# Exploring a minibinder for a PepSY-like domain, mutation by mutation

The surface this binder covers is a stretch of beta strands and adjoining loops, where aliphatic and aromatic side chains lie among acidic ones. It belongs to a beta-lactamase-inhibitor-like PepSY-like domain-containing protein from a Saprospiraceae bacterium.

Target sequence: MINMNSFVKVLSITCFTFITFFSCSKDDGSLFKDCLLPWEDLETISQAEIPKEIVDFTYKTYPETDTLLAAVINFCNNEKRLYIQTEGTPNYDFLLYDSCGILIGKGKEESSSEIVSLLIKSIKEGIGNQAEVYDSFIINFENGTKQYVAEIYFLGDSNRYLFDKDGKIICKLF

The binder is a helical miniprotein of 67 residues that meets this surface with its first helix.

Starting sequence: MDAGKYLRMRYRLSKAKHAARELVEGMSLEERKEAIAEIKEAVKDMFPPEMLEEFYEFLEELLREAQ

The predicted pose of the binder on its target:
Amino acid sequence: MINMNSFVKVLSITCFTFITFFSCSKDDGSLFKDCLLPWEDLETISQAEIPKEIVDFTYKTYPETDTLLAAVINFCNNEKRLYIQTEGTPNYDFLLYDSCGILIGKGKEESSSEIVSLLIKSIKEGIGNQAEVYDSFIINFENGTKQYVAEIYFLGDSNRYLFDKDGKIICKLF
Amino acid sequence: MDAGKYLRMRYRLSKAKHAARELVEGMSLEERKEAIAEIKEAVKDMFPPEMLEEFYEFLEELLREAQ
């Protein structure tokens, strides 16, 4: 029995080594191998290609969603994000995941005059006086910070831009 | 069409469907026929052909729901 207690202690060490080895095998539970998104920037991604966990979370979070769309977007400074766009909801919300498949933020459509007023000066100065704000979104990041997205129409075309918490343009997203 | 434009147009299509459903909520079949004819005219140049066809199919569902 003393040898069995030593054997159990060895098994505990082996289990710890196995856990460490499992972590070192680069299968760290990431939804994407090596924390690399396997799609090109702005490549449309079919729902069948999206990890089931992300699809299920999207429908759980937004149960009125009819369908979802996905793409990799460049979130300024070469920070790639998996962007999940919900369709068929009254709020037209989106999710942002990092390259490991971790949820980092939620975008909520919020087309209020207060948000437009916050963004409009930076839009006119940075894009042009003729630019029009279409739809806007608040991004609530998991770390508690906020940013804004707005679709801006200018010279016959529209694009989505990212804004900091103070309403200053950071970059064009898509 | 690039993917960014595709995403923005899918968003607009989804918004248009929601707006159409809200507009016709509670209307009779005959009222829906008139409203949907106006909606079709208003959106005819806003979408690529495949998305426009998808939207027209959705409007037909709204008519069937009133029967």

All structures and binding outcomes here are computed rather than measured, with each outcome resting on how a model scores the interface. Every round mutates the working design, the best binder so far, and is judged against it.

## Round 1: Tyr11Ile + Lys15Arg

What happens when the first helix trades an aromatic ring for isoleucine and a lysine for arginine?

Prediction: The variant is about level by the score, so the starting sequence remains the working design. Tyr11 lies against target Tyr92, Asp135 and Phe137, whereas Ile11 touches target Tyr83, Gln85 and Phe174. Arg15 keeps the salt bridges to target Glu109 and Asp135. The new packing may offset the loss of tyrosine's contacts.

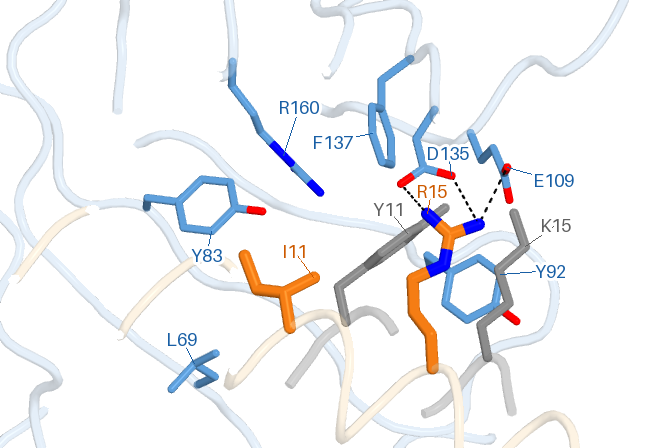
Tyr11Ile + Lys15Arg, with old side chains gray, new ones orange and target residues, including Tyr83, Tyr92 and Asp135, blue. Dashes in these pictures mark polar contacts in a single prediction; the text goes by what most predictions agree on, which may be fewer bonds.

## Round 2: Arg12Ile

Can a branched hydrocarbon stand in for arginine at position 12?

Prediction: Arg12Ile is predicted to diminish binding and is set aside. Arg12 forms a salt bridge with target Glu151 and a hydrogen bond to target Ser158. Isoleucine's side chain can make neither and finds no lasting partner.

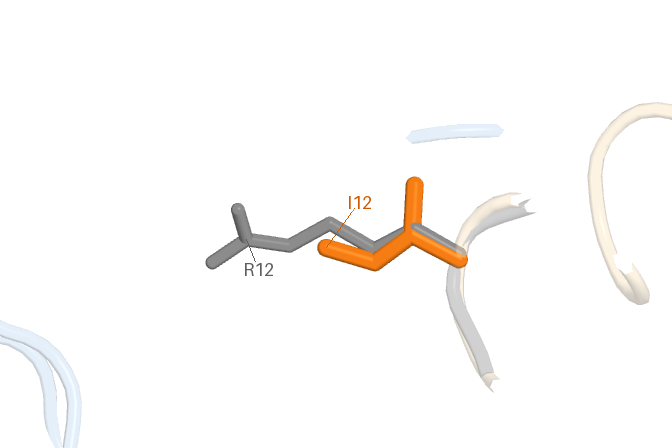
Arg12Ile, with the old binder laid onto the new pose and no target residue close enough to draw.

## Round 3: Arg12Leu

How does leucine, an isomer of isoleucine, fare in the same place?

Prediction: Arg12Leu is superior by the score and enters the working design. Leucine also gives up both polar interactions and has no steady hold on the target, so their loss cannot alone explain the previous round. Leucine generally suits helices better than isoleucine, which may matter, but the contacts do not explain the gain.

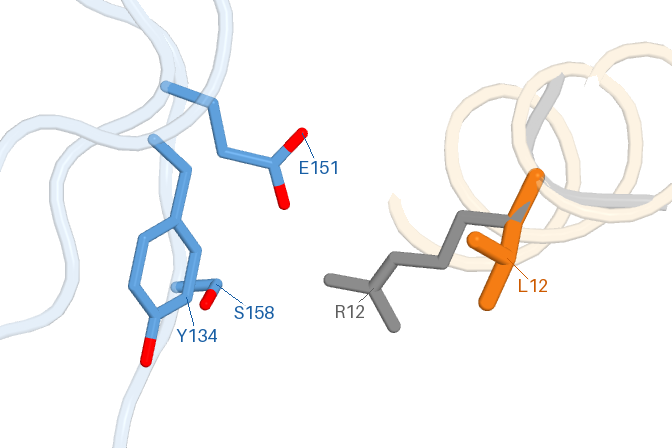
Arg12Leu with target Tyr134, Glu151 and Ser158.

## Round 4: Ala3Tyr + Arg8Lys + Leu12Arg + His18Phe

What follows from placing tyrosine and phenylalanine far apart on the helix, with lysine at 8 and arginine back at 12?

Prediction: The combination is predicted to boost binding, and all four mutations carry forward. Ala3 touches only target Leu42 and Glu43; the larger Tyr3 also reaches Thr44 and Ala71 and hydrogen bonds to the backbone of Ala70. Phe18 rests on target Pro90, where His18 only grazed Tyr92. Lys8 lacks arginine's salt bridge to target Glu151, while Arg12 forms one with target Asp135. Broader aromatic packing is a plausible cause, though no mutation is isolated.

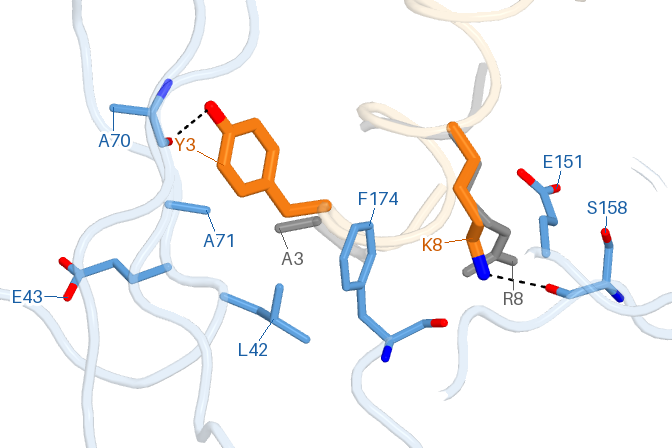
Arg8Lys and Ala3Tyr with target Leu42, Glu43, Ala70, Ala71, Glu151 and Phe174.

## Round 5: Tyr3Leu + Lys8Asp

What if position 3 becomes aliphatic while position 8 reverses its charge?

Prediction: This pair is far inferior by the score and is dropped. Leu3 retains only target Leu42 and Ala71 as partners. Asp8 loses lysine's packing and its hydrogen bonds to the backbone of target Ser158 and Phe174. It also brings a negative charge near target Glu151, probably adding repulsion.

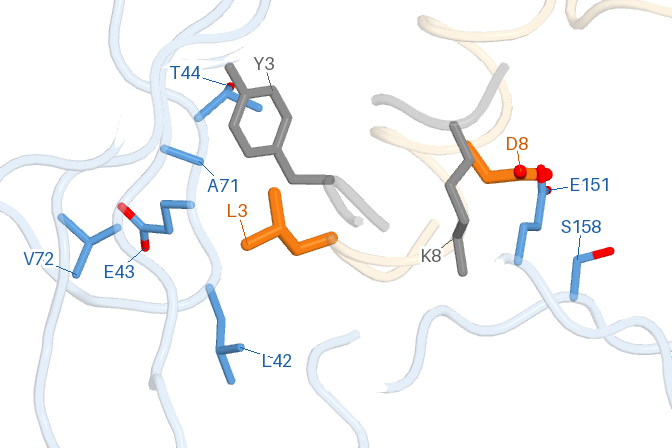
Tyr3Leu + Lys8Asp with target Leu42, Ala71, Glu151 and Ser158.

## Round 6: Glu34Lys

Does a charge reversal on the second helix matter?

Prediction: Modelled binding is essentially unchanged, and Glu34 stays. Neither side chain has a steady target contact. Binder Arg12 loses its salt bridge to target Asp135, suggesting that this bridge is dispensable.

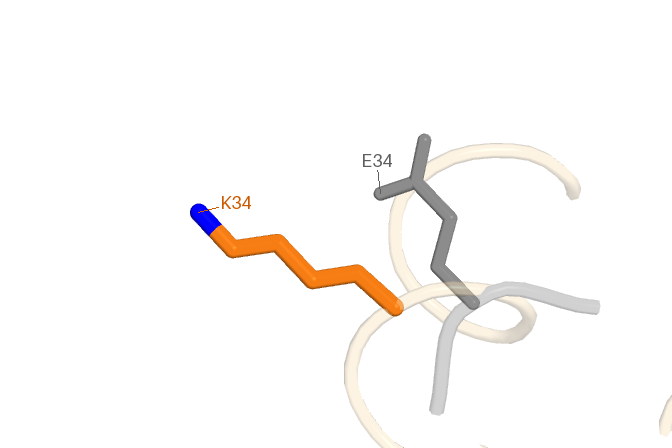
Glu34Lys, with no target residue near enough to draw.

## Round 7: Tyr6Trp + Lys8Asn + Arg10Gln + Arg12Asp

How does the helix respond to a larger ring at 6 and neutral or acidic replacements for three basic residues?

Prediction: These mutations are predicted to diminish binding greatly, and none is kept. The model cannot place the variant reliably, so its contacts are unknown. In the working design, Arg10 and Arg12 pair with target Glu87 and Asp135, and Lys8 lies against target Glu151. Removing positive charge opposite these acids is a likely cost.

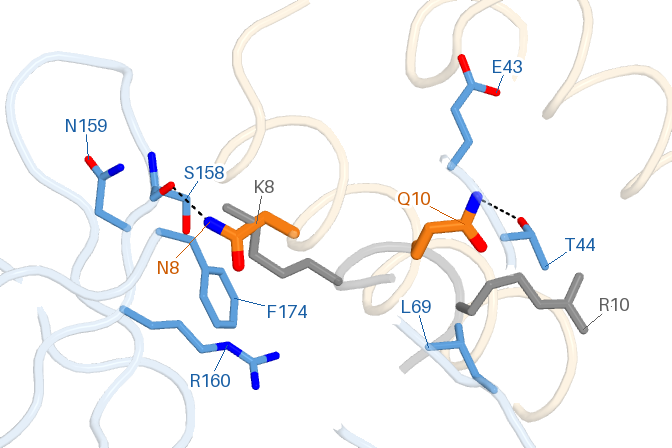
Lys8Asn and Arg10Gln with target Leu69, Ser158, Arg160 and Phe174.

## Round 8: Asp2Ser + Lys8Met

Can uncharged methionine replace lysine, alongside a serine near the binder's N terminus?

Prediction: The score hardly moves, and the working design stands. Met8 loses the backbone hydrogen bonds but lies along target Glu151, Ser158, Asn159, Arg160 and Phe174. Position 2 stays off the interface, while binder Lys5 gains a salt bridge to target Asp157. In this setting, position 8 appears able to manage without a charge.

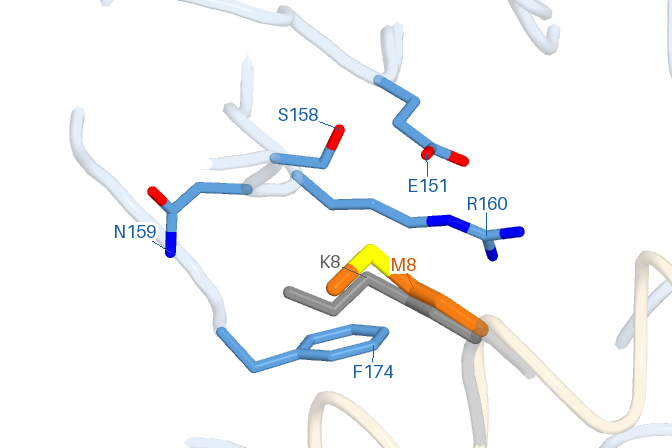
Lys8Met with target Glu151, Ser158, Asn159, Arg160 and Phe174.

## Round 9: Tyr3Leu + Tyr11Gln + Ser14Arg + Lys15Ile

What comes of replacing two tyrosines and moving a positive charge from 15 to 14?

Prediction: By the score, the variant is far inferior, and it is discarded. No dependable binding pose emerges. The mutations remove both tyrosine rings and Lys15's pairing with target Glu109 and Asp135, and put a bulky residue where Ser14 hydrogen bonds to the backbone of target Gly88. Any of these could contribute.

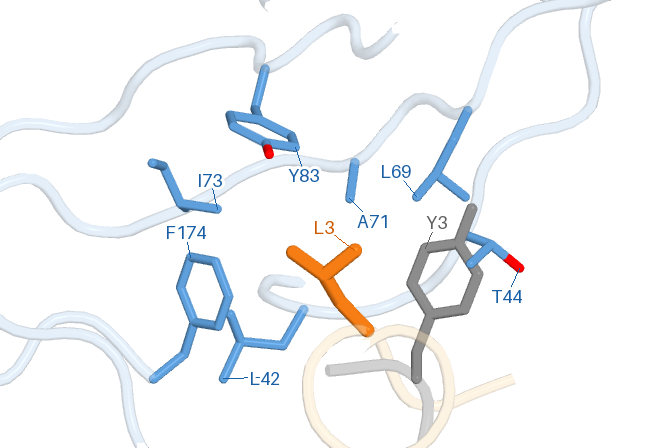
Tyr3Leu with target Leu42, Thr44, Leu69 and Ala71.

## Round 10: Tyr6Gln + Leu7Tyr + Lys8Glu + Ser14Asn

What is the effect of shifting a tyrosine from 6 to 7, with glutamate at 8 and amides at 6 and 14?

Prediction: The set is predicted to diminish binding sharply and is not adopted. Its placement on the target is uncertain. Leu7 normally nestles among target Leu69, Tyr83, Gln85 and Phe174, where tyrosine may be too large, and Glu8 may be repelled by target Glu151.

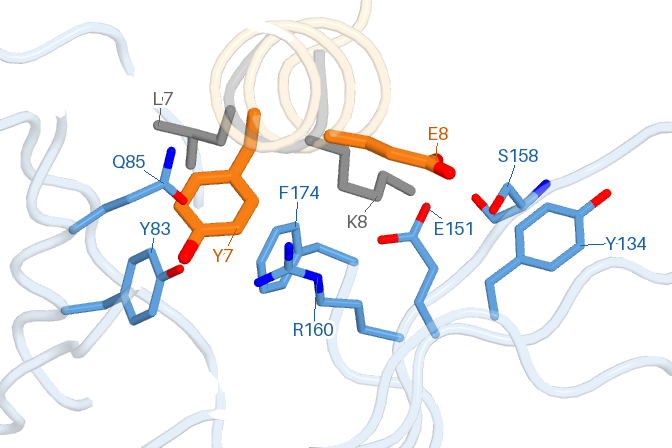
Leu7Tyr and Lys8Glu, laid onto the earlier design's pose, with target Tyr83, Gln85, Glu151 and Phe174.

## Round 11: Tyr3Phe + Leu7Asn + Tyr11Asn + Ser14Gly

How do two asparagines, a glycine and a ring without its hydroxyl perform together?

Prediction: They are far inferior by the score, leaving the working design in place. Phe3 packs widely but lacks the hydrogen bond to target Ala70. Both asparagines hydrogen bond to target Gln85, yet Asn7 loses target Tyr83 and Phe174, and Asn11 loses target Glu109, Asp135 and Phe137. Gly14 only brushes target Gly88 and may loosen the helix. The new polar contacts apparently cannot repay these losses.

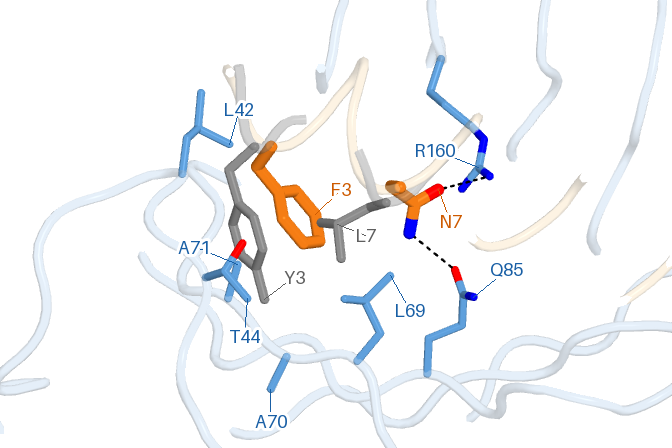
Tyr3Phe and Leu7Asn with target Leu42, Leu69, Ala70, Gln85 and Arg160.

## Round 12: Lys8Val + Arg12Lys

What does a short hydrophobic residue at 8 do when paired with lysine at 12?

Prediction: Expected binding is about the same, and neither mutation is retained. Val8 touches only target Phe174. However, Lys12 bridges to both Asp135 and Glu151 on the target, and binder Lys5 picks up a hydrogen bond to the backbone of target Ser158. These neighbours may cover for what position 8 gives up.

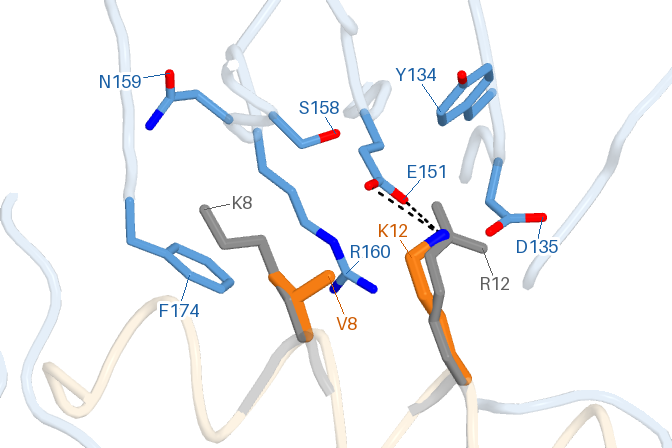
Lys8Val + Arg12Lys with target Asp135, Glu151, Ser158 and Phe174.

## Round 13: Tyr3Ile + Arg10Trp

What if the helix gives up a ring at 3 and acquires one at 10?

Prediction: The pair is predicted to diminish binding substantially and is left behind. Ile3 keeps tyrosine's packing partners but not its hydrogen bond to target Ala70. Trp10 still meets target Leu69 but loses the packing and salt bridge with target Glu87. Hydrophobic bulk seems a poor substitute for at least one of these polar interactions.

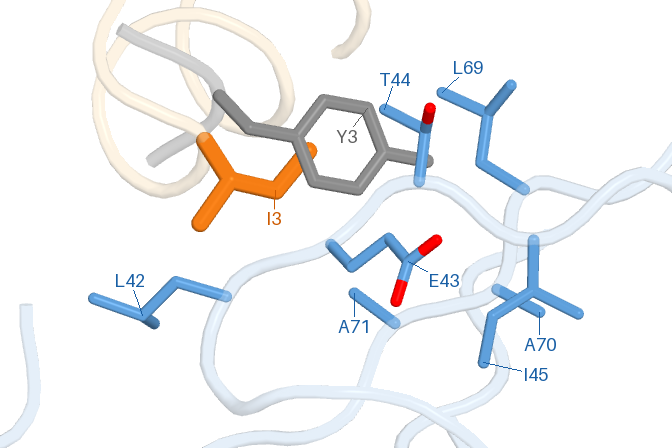
Tyr3Ile with target Leu42, Glu43, Thr44, Ala70 and Ala71.

## Round 14: Tyr3Thr + Tyr11Glu

Can smaller polar side chains take over from these two tyrosines?

Prediction: The result is far inferior by the score, so both tyrosines stay. Thr3 hydrogen bonds to target Thr44 and the Leu42 backbone but no longer reaches Ala70 or Ala71. Glu11 gains a salt bridge to target Arg160 while sitting close to the target's Glu109, Asp135 and Glu151. Repulsion and reduced packing probably outweigh the new bonds.

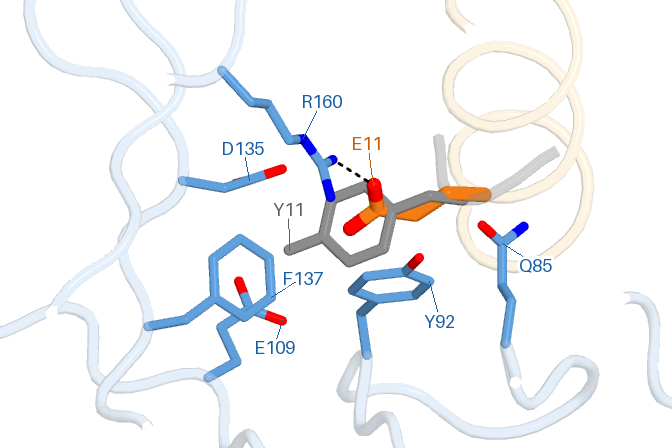
Tyr11Glu with target Tyr92, Glu109, Asp135, Phe137 and Arg160.

## Round 15: Lys8Arg + Phe58Lys

What happens when arginine returns to 8 and a phenylalanine on the third helix becomes lysine?

Prediction: This pair is predicted to boost binding and joins the working design. Arg8 keeps lysine's packing and backbone hydrogen bonds, and its broad guanidinium group adds a salt bridge to target Glu151. Position 58 has no steady target contact before or after. The bridge is an appealing explanation, but an indirect effect of Lys58 cannot be excluded.

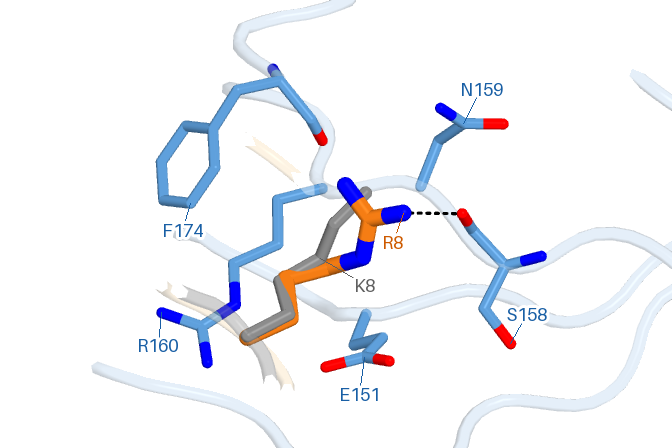
Lys8Arg with target Glu151, Ser158, Asn159, Arg160 and Phe174.

## Round 16: Lys15Gln

Is a neutral amide interchangeable with lysine at 15?

Prediction: Lys15Gln is inferior by the score, and lysine is retained. Glutamine still leans on target Tyr92, but a hydrogen bond to target Asp135 replaces the salt bridges to Glu109 and Asp135. Binder Tyr11 also loses its hydrogen bond to target Glu109. As a lone mutation, this points fairly directly to the value of positive charge here.

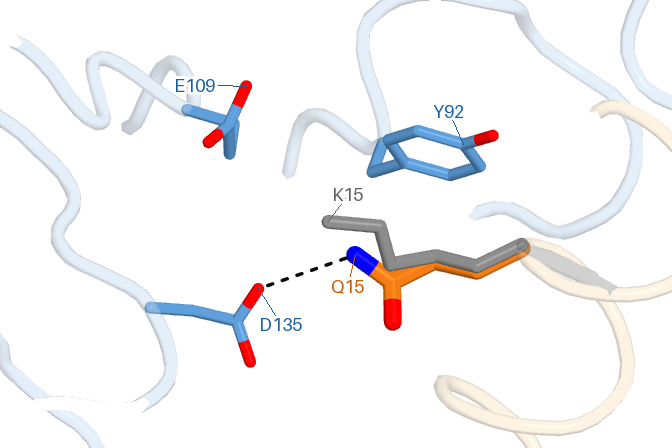
Lys15Gln with target Tyr92, Glu109 and Asp135.

## Round 17: Arg8Lys + Arg10Gln

How does the binder fare when one arginine becomes lysine and another glutamine?

Prediction: Together they are predicted to diminish binding severely, and both arginines stay. The salt bridges to target Glu151 and Glu87 disappear, with Gln10 touching only target Leu69. Because Lys8 served in an earlier working design, suspicion falls on position 10, although this round cannot separate the two.

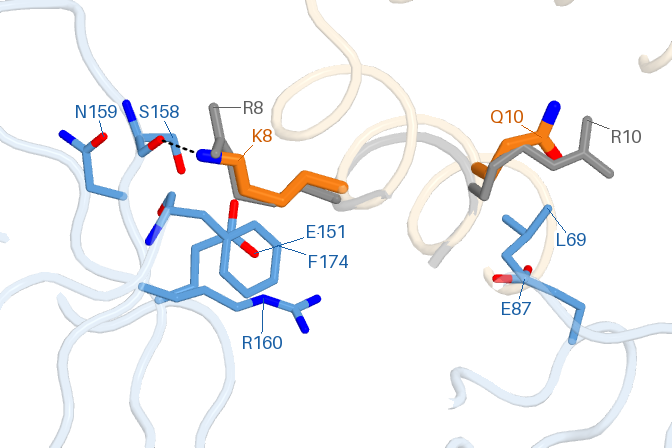
Arg8Lys + Arg10Gln with target Leu69, Glu87, Glu151 and Phe174.

## Round 18: Leu7Val + Arg12Glu + Lys15Glu + Phe18Asp

What results from three acidic residues along the helix and a shorter side chain at 7?

Prediction: The variant is far inferior by the score and is not carried forward. Glu12 and Glu15 forfeit the salt bridges to target Glu151, Glu109 and Asp135. Asp18 only skims the loop that Phe18 covered, and Val7 loses target Tyr83. The binder shifts, and its Tyr3 loses the hydrogen bond to target Ala70. Charge mismatch and reduced packing probably both contribute.

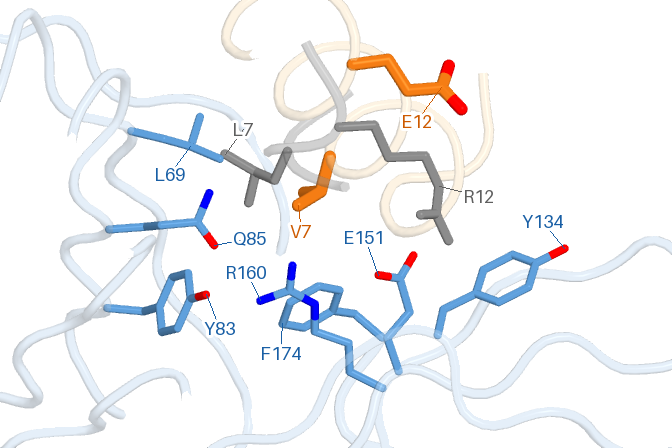
Leu7Val and Arg12Glu with target Leu69, Tyr83, Glu151 and Phe174.

## The resulting design: Ala3Tyr + His18Phe + Phe58Lys

The best design overall comes from round 15 and is far superior to the start by the score, with a confidently predicted interface. Positions 8 and 12 have both returned to arginine, leaving three net mutations.

Final sequence: MDYGKYLRMRYRLSKAKFAARELVEGMSLEERKEAIAEIKEAVKDMFPPEMLEEFYEKLEELLREAQ

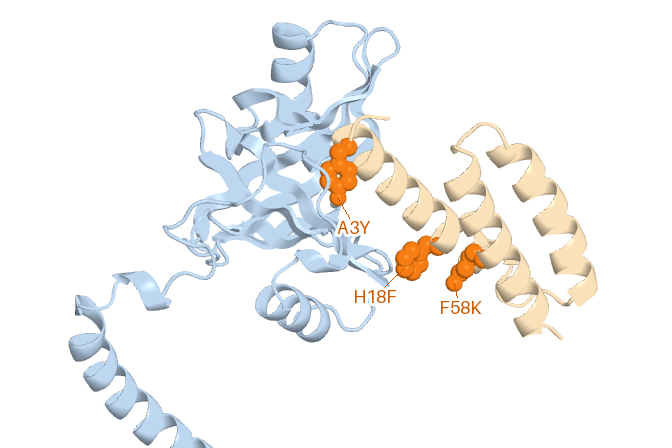
The whole final complex, with the target pale blue, the binder pale orange and side chains that differ from the start as orange spheres.

## What this target wants from a binder

The predictions favor a helix with aromatic residues at both ends of its binding face. Tyr3 covers target Leu42 to Thr44 and Ala71 and hydrogen bonds to the Ala70 backbone, while Phe18 covers target Gly88 to Pro90 and Tyr92. Between them, aliphatic Leu7 fits against target Leu69, Tyr83 and Phe174. Tyr11 combines ring packing with hydrogen bonds to target Glu109 and Asp135, and small Ser14 sits beside target Tyr92. These preferences are inferred from combined mutations, and isoleucine at 11 is tolerated alongside Arg15.

They also favor long basic side chains facing the target's acids: binder Arg8 toward Glu151, Arg10 toward Glu87, and Lys15 toward Glu109 and Asp135. Position 15 has the most direct support. Position 8 accepts methionine or valine in the pairings tried, and position 12 does not require a charge.

The changes to avoid, by these predictions, are acidic residues at 8, 11 or 15, loss of positive charge at 10 or 15, and small polar replacements for the packing residues at 3, 7, 11 and 18.